The target was apoptosis-associated speck-like protein containing a CARD, from Pseudocrenilabrinae.

Target sequence: MAKTIKSAVAEALEDLKKEDFEKFCHQLLDRRQQPRVKRNKVEDKSRLQVTDALVSTFTEEGALTVALEILKQIGCSDEAKELEEATGGKSSKPAPTDPSSESAGGAGGSKAAGGKHFVDKHKVQLIKRVSNIAPILDELQDNEVINQEQYARIRALSTAQDKMRELYSGPLQASAACKDIFYKILLANEKFLVNELREQD

Starting minibinder sequence: NFWKYRVRRIANRLFRLLIFKGYSEDEIVLKIFAIKREENREKTKKLIRELIKEVDKSDEDIREVIDEFKKLLN

Modelled complex:
Amino acid sequence: MAKTIKSAVAEALEDLKKEDFEKFCHQLLDRRQQPRVKRNKVEDKSRLQVTDALVSTFTEEGALTVALEILKQIGCSDEAKELEEATGGKSSKPAPTDPSSESAGGAGGSKAAGGKHFVDKHKVQLIKRVSNIAPILDELQDNEVINQEQYARIRALSTAQDKMRELYSGPLQASAACKDIFYKILLANEKFLVNELREQD
Amino acid sequence: NFWKYRVRRIANRLFRLLIFKGYSEDEIVLKIFAIKREENREKTKKLIRELIKEVDKSDEDIREVIDEFKKLLN
């Protein structure tokens, strides 16, 4: 008997202690990448109303991804695991990279260490080798990863390397979704570099 | 040009929607960015028609955005 994603997310939020639900809502509003949940859809709202806001903003599969991400961020890992199990796993995320490393996870926490995003794994090479940053910044602003103030500040830096460093120090720390958007923009603007780095994985 | 602005806005909406739904295949993303970069209106319409054929329309939210794109083809 399968639960819908909306129902599973609603139950997960209903099961949170008040303090944890407040943390969840705070982290949800603190997200910077689009789509963003409006403050008036979350503040002083019930667990069910916040579930509706998640699904309406992110769709069901996106809402699941975001809810899991936030639950882990606020230290509710057991609740995140229960939500994953209730929905039959991560329907919208890529396949596991190495199933044998999960069985050996006690040896090195390979999930935590191997969970680095592509743009984080290759940070040094990306900072060094991305040269045509102007269209990348334009796309980051256009897709609301950076706002106008951040865009202007980064544009004023003198080198592409400093611009990339600034992206990493602030905007790209906001979430995995910001990193996903950045990765796709890199693919569209630096296809050869991205493909080369992917082959090194 | 208001037409190209609408193209860009709709393309960005589709791009973000595909990322959040987990359907952001590289080939589809590259087609979206090609649409955004193309300056010629008739070439842009051709690219939009090609994208529409390749995007999975089983999802209701994706269909809504695709319908917005279709309005620009007339």
């Amino acid at each position: 008997m399968a639960k819908t994603i909306k129902s599973a997310v609603a139950e997960a939020l209903e099961d949170l202690k008040k303090e944890d639900f407040e943390k969840f809502c705070h982290q949800l509003l603190d997200r910077r990448q689009q789509p963003r949940v409006k403050r008036n859809k979350v503040e002083d709202k019930s667990r069910l109303q916040v579930t509706d806001a998640l699904v309406s903003t992110f769709t069901e599969e996106g809402a699941l991804t975001v809810a899991l991400e936030i639950l882990k961020q606020i230290g509710c890992s057991d609740e995140a695991k229960e939500l994953e199990e209730a929905t039959g796993g991560k329907s919208s995320k890529p396949a596991p990279t190495d199933p044998s490393s999960e069985s050996a996870g006690g040896a090195g926490g390979s999930k935590a260490a191997g969970g680095k995003h592509f743009v984080d794994k290759h940070k040094v090479q990306l900072i060094k080798r991305v040269s045509n940053i102007a269209p990348i910044l334009d796309e980051l602003q256009d897709n609301e990863v950076i706002n106008q103030e951040q865009y202007a500040r980064i544009r004023a830096l003198s080198t592409a390397q400093d611009k990339m460093r600034e992206l990493y120090s602030g905007p790209l720390q906001a979430s995995a979704a910001c990193k996903d958007i950045f990765y796709k923009i890199l693919l569209a603007n630096e296809k050869f570099l991205v493909n080369e780095l992917r082959e090194q994985d | 040009n208001f037409w190209k602005y609408r193209v860009r806005r709709i393309a960005n909406r589709l791009f973000r929607l595909l990322i959040f739904k987990g359907y952001s295949e590289d080939e589809i993303v590259l087609k979206i960015f090609a649409i955004k970069r193309e300056e010629n209106r008739e070439k842009t319409k051709k690219l939009i028609r090609e994208l529409i054929k390749e995007v999975d329309k089983s999802d209701e939210d994706i269909r809504e955005v695709i319908d917005e794109f279709k309005k620009l083809l007339n």

Nothing was measured in a binding experiment, and every structure and outcome described here was computed.

Round 1 introduced I19V into the starting binder, and predicted affinity stayed about level. In the binder's first helix, I19 had rested against target D180 and I181, and valine kept both contacts in a shifted pose. Valine is one carbon shorter than isoleucine but is likewise nonpolar and branched at the β-carbon, which apparently sufficed here. The starting design remained the parent sequence, the best so far and the basis for the next round.

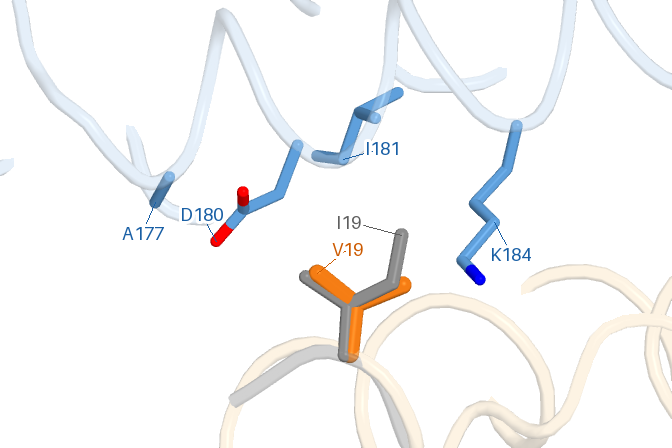
Binder mutation I19V near target A177, D180, I181 and K184, with the old side chain in gray, the new one in orange and target residues in blue. Dashes in these pictures mark polar contacts in a single prediction; the text goes by what most predictions agree on, which may be fewer bonds.

Round 2 combined N12K and D26W, and the pair came out far behind in the prediction. N12, in the binder's first helix, had formed a hydrogen bond to target D142. D26, in the second helix, had made salt bridges with target K184 and R198 while lying against L187. The variant could not be placed reliably on the target. Tryptophan is bulky and cannot replace an acid between two basic groups, but the loss could not be assigned to either mutation alone. Both were discarded.

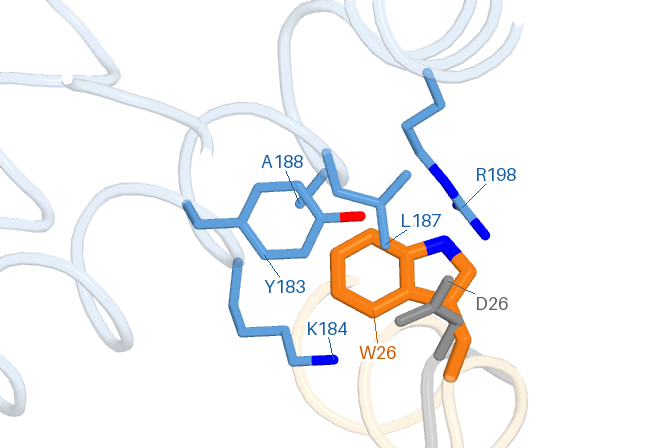
D26W, overlaid on the parent pose, with target Y183, K184, L187, A188 and R198.

In round 3, R16E was predicted to be very harmful. R16, in the binder's first helix, had been hydrogen-bonded to target N143, and with glutamate no dependable binding position emerged. The mutation shortened the side chain, removed its hydrogen-bond donors and reversed its charge near the acidic target residue D142. Any of these could have contributed, and arginine was retained.

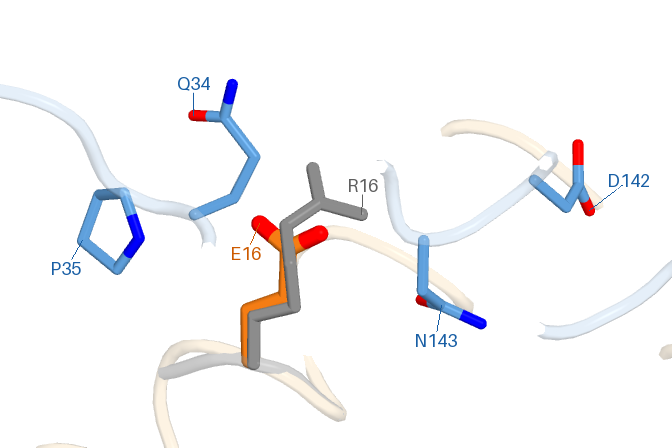
R16E, overlaid on the parent pose, with target Q34, P35, D142 and N143.

E60S, tested in round 4, was predicted to be harmless but brought no gain. Position 60 lay in the binder's fourth helix, where neither glutamate nor serine touched the target consistently. The pose shifted and binder R8 lost its close packing with target D142, at no evident cost. The parent sequence was unchanged.

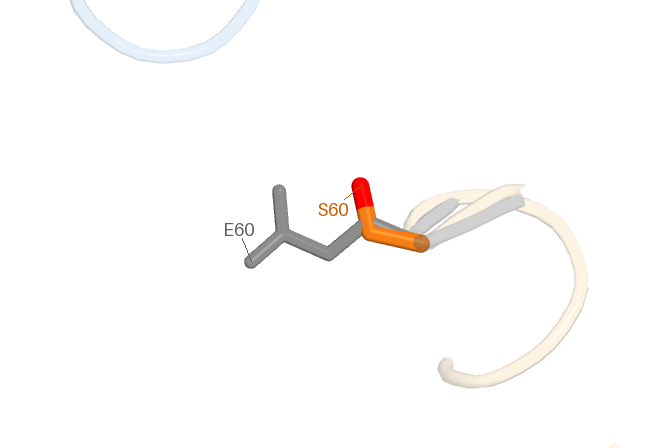
E60S, with no target residue near enough to be drawn.

Round 5 tested F33E, and predicted affinity fell sharply. From the binder's second helix, the ring of F33 had covered target I185 and A188 and lain against E139. The glutamate variant had no well-defined position on the target. It probably both uncovered a hydrophobic patch and brought a negative charge next to the like-charged E139. Phenylalanine stayed.

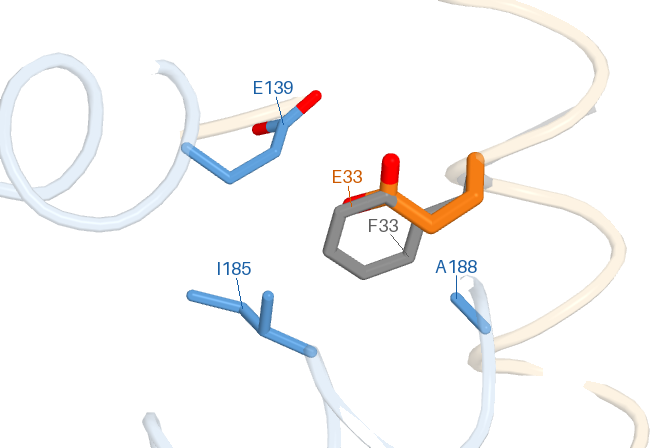
F33E, overlaid on the parent pose, with target E139, I185 and A188.

Round 6 paired L30S with K36E, giving a variant that was far inferior by the score. Both positions lay in the binder's second helix, where L30 had contacted target L187 and A188 and K36 had formed a salt bridge with target E139. The modelled complex became too uncertain to show new contacts. Serine offers little nonpolar surface, and glutamate at position 36 would be expected to repel E139. Either explanation was plausible, the round did not separate them, and neither mutation was kept.

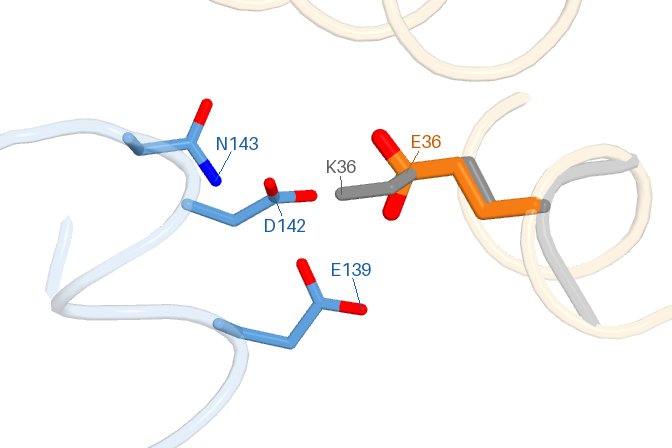
K36E, overlaid on the parent pose, with target E139, D142 and N143.

In round 7, L30K alone came out far behind in the prediction. The leucine had sat on the nonpolar surface of target L187 and A188, whereas the lysine variant gave no trustworthy pose. Lysine has a long aliphatic stem, but its charged tip would be poorly suited to that surface and could be repelled by nearby target K191. This suggested that binder position 30 needed a hydrophobic side chain, and the mutation was dropped.

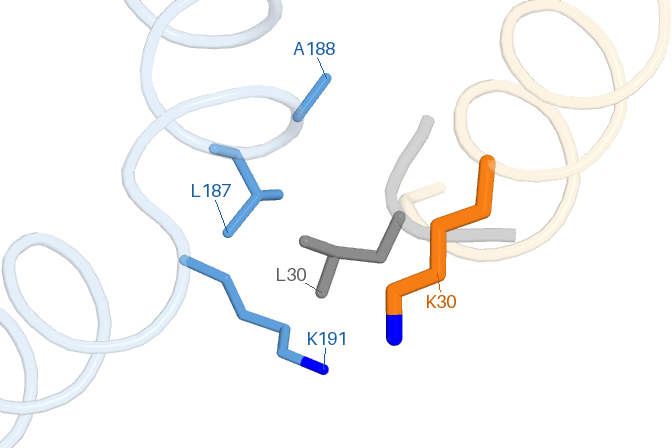
L30K with target L187, A188 and K191.

Round 8 introduced F69L, which left predicted affinity essentially unchanged. Neither residue at this position in the binder's fourth helix made a lasting contact with the target. As in round 4, the pose moved and binder R8 no longer nestled against target D142. The smaller hydrophobic residue appeared to be tolerated, but it was not carried forward.

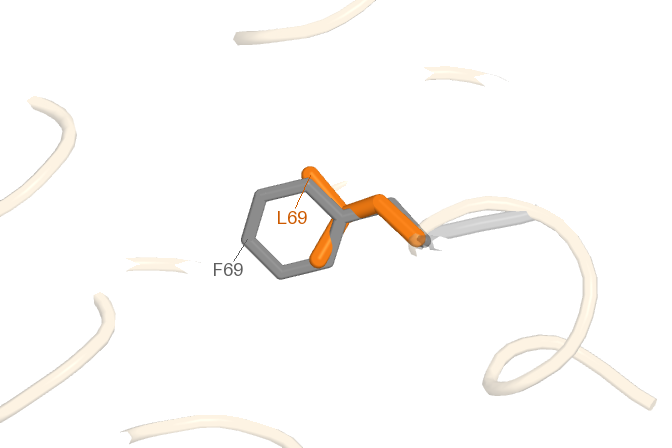
F69L, with no target residue within drawing range.

With I19L in round 9, predicted affinity fell. Isoleucine had touched target D180 and I181, while leucine touched I181 and K184. In the shifted pose, binder R9 gained a salt bridge with target D142 and binder L30 reached target K191, but binder R8 lost its packing against D142. The new contacts evidently did not secure a better result. Since valine had been tolerated and had kept the D180 contact, a β-branched shape may have suited position 19 better than leucine's more distant branch. Isoleucine was retained.

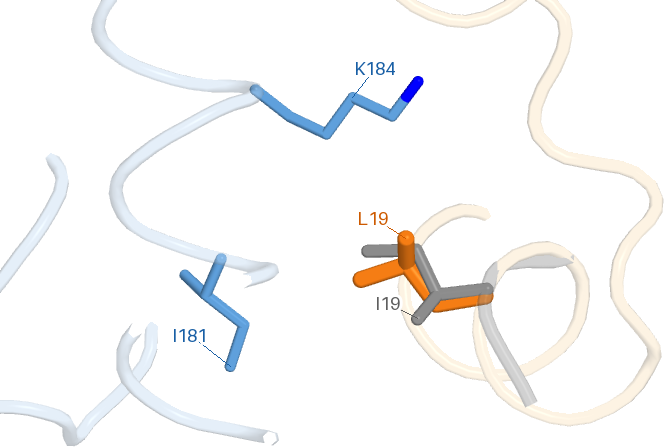
I19L with target I181 and K184.

Round 10 tested D26T, which was inferior to the parent sequence by the score. The binder's aspartate had paired with target K184 and R198 and touched L187, and the threonine variant could not be positioned with any certainty. Threonine is similar in size and can form hydrogen bonds, but it has no charge. The result therefore pointed to a role for the carboxylate, which was also consistent with round 2. D26 was left in place.

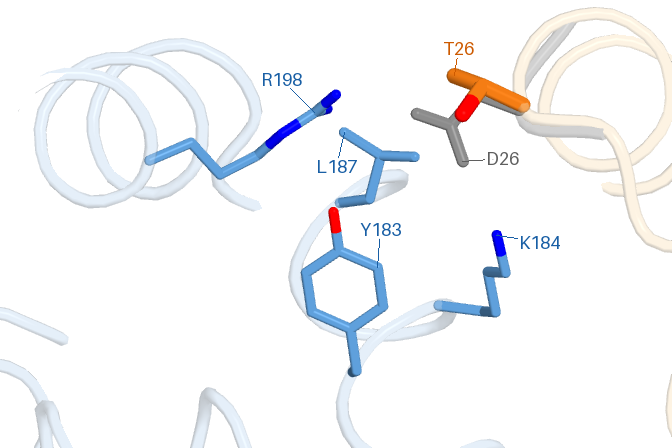
D26T, overlaid on the parent pose, with target Y183, K184, L187 and R198.

F15N, in round 11, was predicted to be severely harmful. F15 projected from the binder's first helix and lay against target N143, I181 and K184. With asparagine, the prediction did not settle on a credible complex. A short amide might in principle form a hydrogen bond with N143, but it was unlikely to replace the ring's contact with I181 and the aliphatic stem of K184. The mutation was rejected.

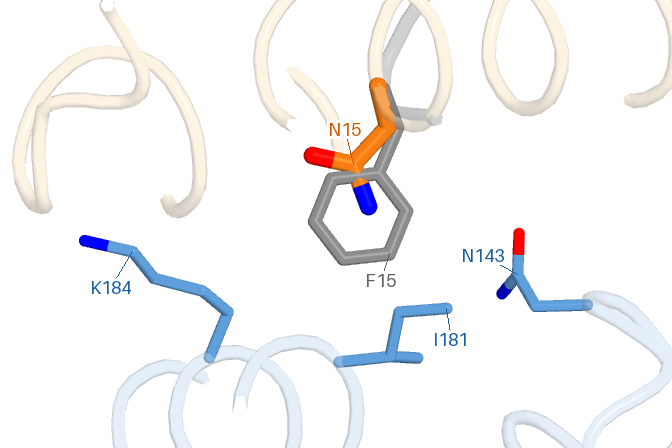
F15N, overlaid on the parent pose, with target N143, I181 and K184.

Round 12 tested F15S, and predicted affinity dropped steeply. The binding position was again unresolved. Serine is smaller still than asparagine and could hardly span the space that the ring had filled between target N143, I181 and K184. Together, the two rounds suggested that binder position 15 needed nonpolar bulk, although they did not show whether it had to be aromatic. F15 was kept.

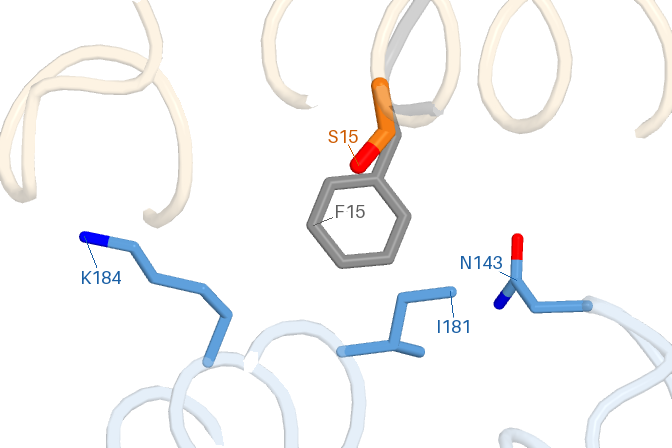
F15S, overlaid on the parent pose, with target N143, I181 and K184.

In round 13, A11L came out ahead in the prediction. Position 11 lay in the binder's first helix, yet neither alanine nor leucine was in regular contact with the target. The pose shifted so that binder I19 also touched target K184, while binder R8 lost its packing against target D142. The larger side chain may have altered how the binder's helices sat together, but the contacts did not clearly explain the gain. The A11L variant became the parent sequence.

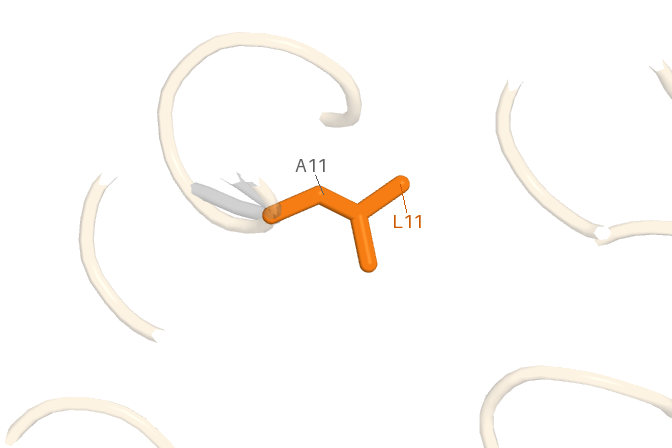
A11L, with no target residue close enough to appear.

Round 14 added S24A and D61E together, and predicted affinity rose. Position 24, in the loop between the binder's first two helices, formed a hydrogen bond to target K184 both before and after the change. That bond used the binder's backbone, so it did not need the serine hydroxyl. Position 61, in the fourth helix, had no persistent target contact as either acid. The pose shifted, but the contacts offered no reason for the improvement, and this round could not credit either mutation alone. Both entered the parent sequence.

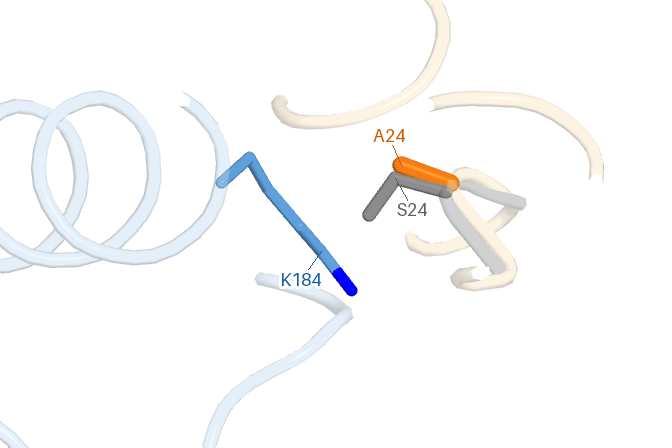
S24A with target K184.

L30F, introduced in round 15, was predicted to be very helpful. In the parent sequence at this stage, binder L30 touched only target L187. Phenylalanine kept that contact and extended to target K191, and in the adjusted pose binder V29 also met L187. Binder D26 lost its salt bridge with target K184 but kept the one with R198. The broad, uncharged ring probably covered L187 and the stem of K191 more fully than leucine could, an interpretation that also fitted the poor results with lysine and with the serine-containing pair. F30 was carried forward.

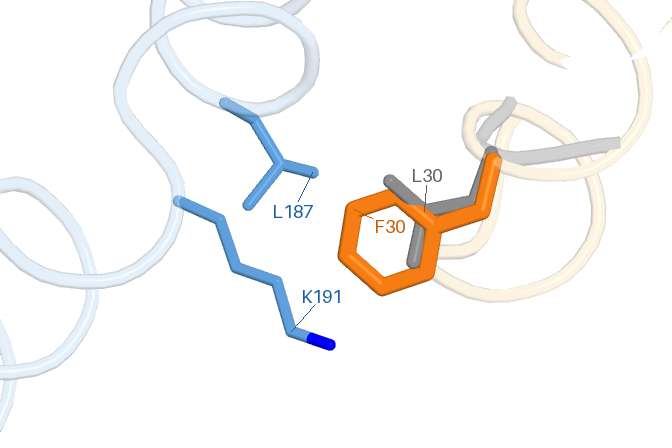
L30F with target L187 and K191.

Round 16 tested D26G, and the variant was much inferior by the score. The binder's aspartate had been lying against target L187 and pairing with R198. Glycine lost the salt bridge and only grazed L187, and binder V29 also lost contact with L187 as the pose moved. Glycine may additionally have loosened the second helix. Every replacement tried at position 26 had removed the negative charge and fared worse, suggesting that the acid still mattered after its link to K184 had gone. Aspartate was retained.

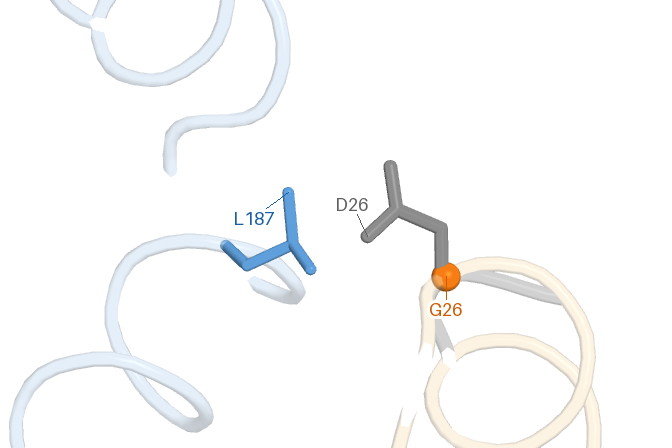
D26G with target L187.

In round 17, N1S and F20I together were predicted to be neutral. The binder's N-terminal residue had no stable target contact in either form. F20, in the first helix, had lain against target I181. In the shifted pose, I20 lacked this contact and instead formed a hydrogen bond between its backbone and that of target A107. Such a bond does not require a particular side chain, and whether it offset the lost packing was unclear. Neither mutation was adopted.

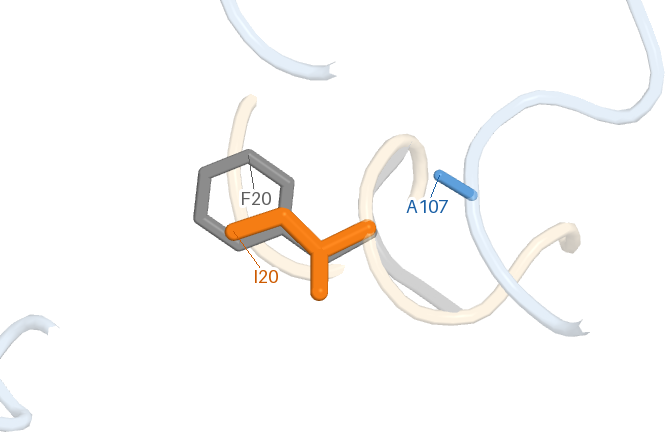
F20I with target A107.

Round 18 introduced E61D, and predicted affinity hardly moved. The mutation restored the original residue in the binder's fourth helix, and although the pose shifted, neither acid engaged the target steadily. This suggested that S24A had mattered more than D61E in round 14, with the caveat that the reversal was made after F30 had been added. The parent sequence kept E61.

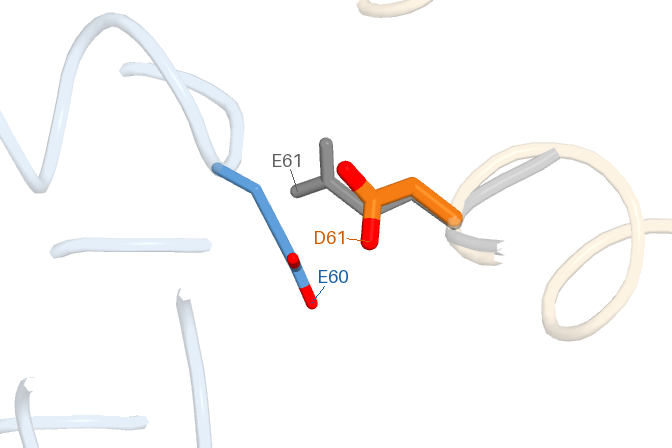
Binder mutation E61D with target E60.

The best design overall was the one obtained in round 15, carrying A11L, S24A, L30F and D61E. It was far superior to the starting design by the score, and its interface was predicted with confidence.

Final binder sequence: NFWKYRVRRILNRLFRLLIFKGYAEDEIVFKIFAIKREENREKTKKLIRELIKEVDKSDEEIREVIDEFKKLLN

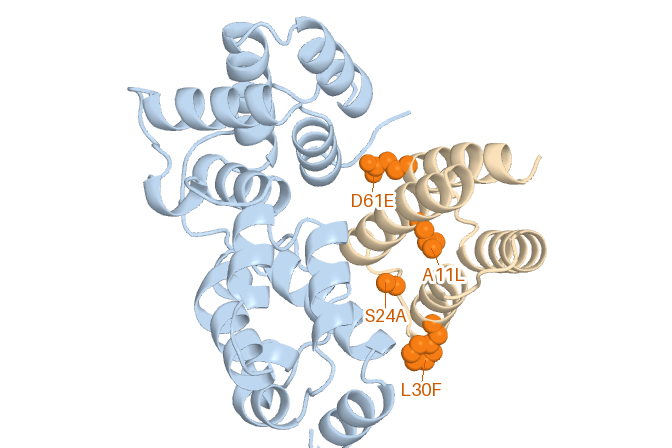
The whole final complex, with the target in pale blue, the binder in pale orange and side chains that differ from the start as orange spheres.

The predictions favored a binder whose first two helices covered the target's helical surface around I181, K184, I185, L187 and A188 with hydrophobic side chains. In the final model, binder F15 lay against target N143, K184 and I185, and binder F33 against target E139, I185 and A188. Binder F30 covered target L187 and K191, supported by binder V29 on K184 and L187. Large nonpolar residues were preferred at positions 15, 30 and 33, with phenylalanine well ahead of leucine at 30. Position 19, facing target D180, I181 and K184, favored isoleucine or valine over leucine.

Around this core, the predictions favored complementary polar groups. These were an aspartate at binder position 26 for target R198 and an arginine at position 16, hydrogen-bonded to target N143. Binder R8 paired with target E139 and D142, and binder K36 with E139, although neither was tested alone. The backbone at binder position 24 bonded to target K184 with either serine or alanine. Leucine at position 11 was favored without touching the target, while the individual changes tried in the fourth helix mattered little. The changes to avoid, by these predictions, were small polar residues at position 15, lysine at 30, glutamate at 16 or 33, and loss of the acid at 26.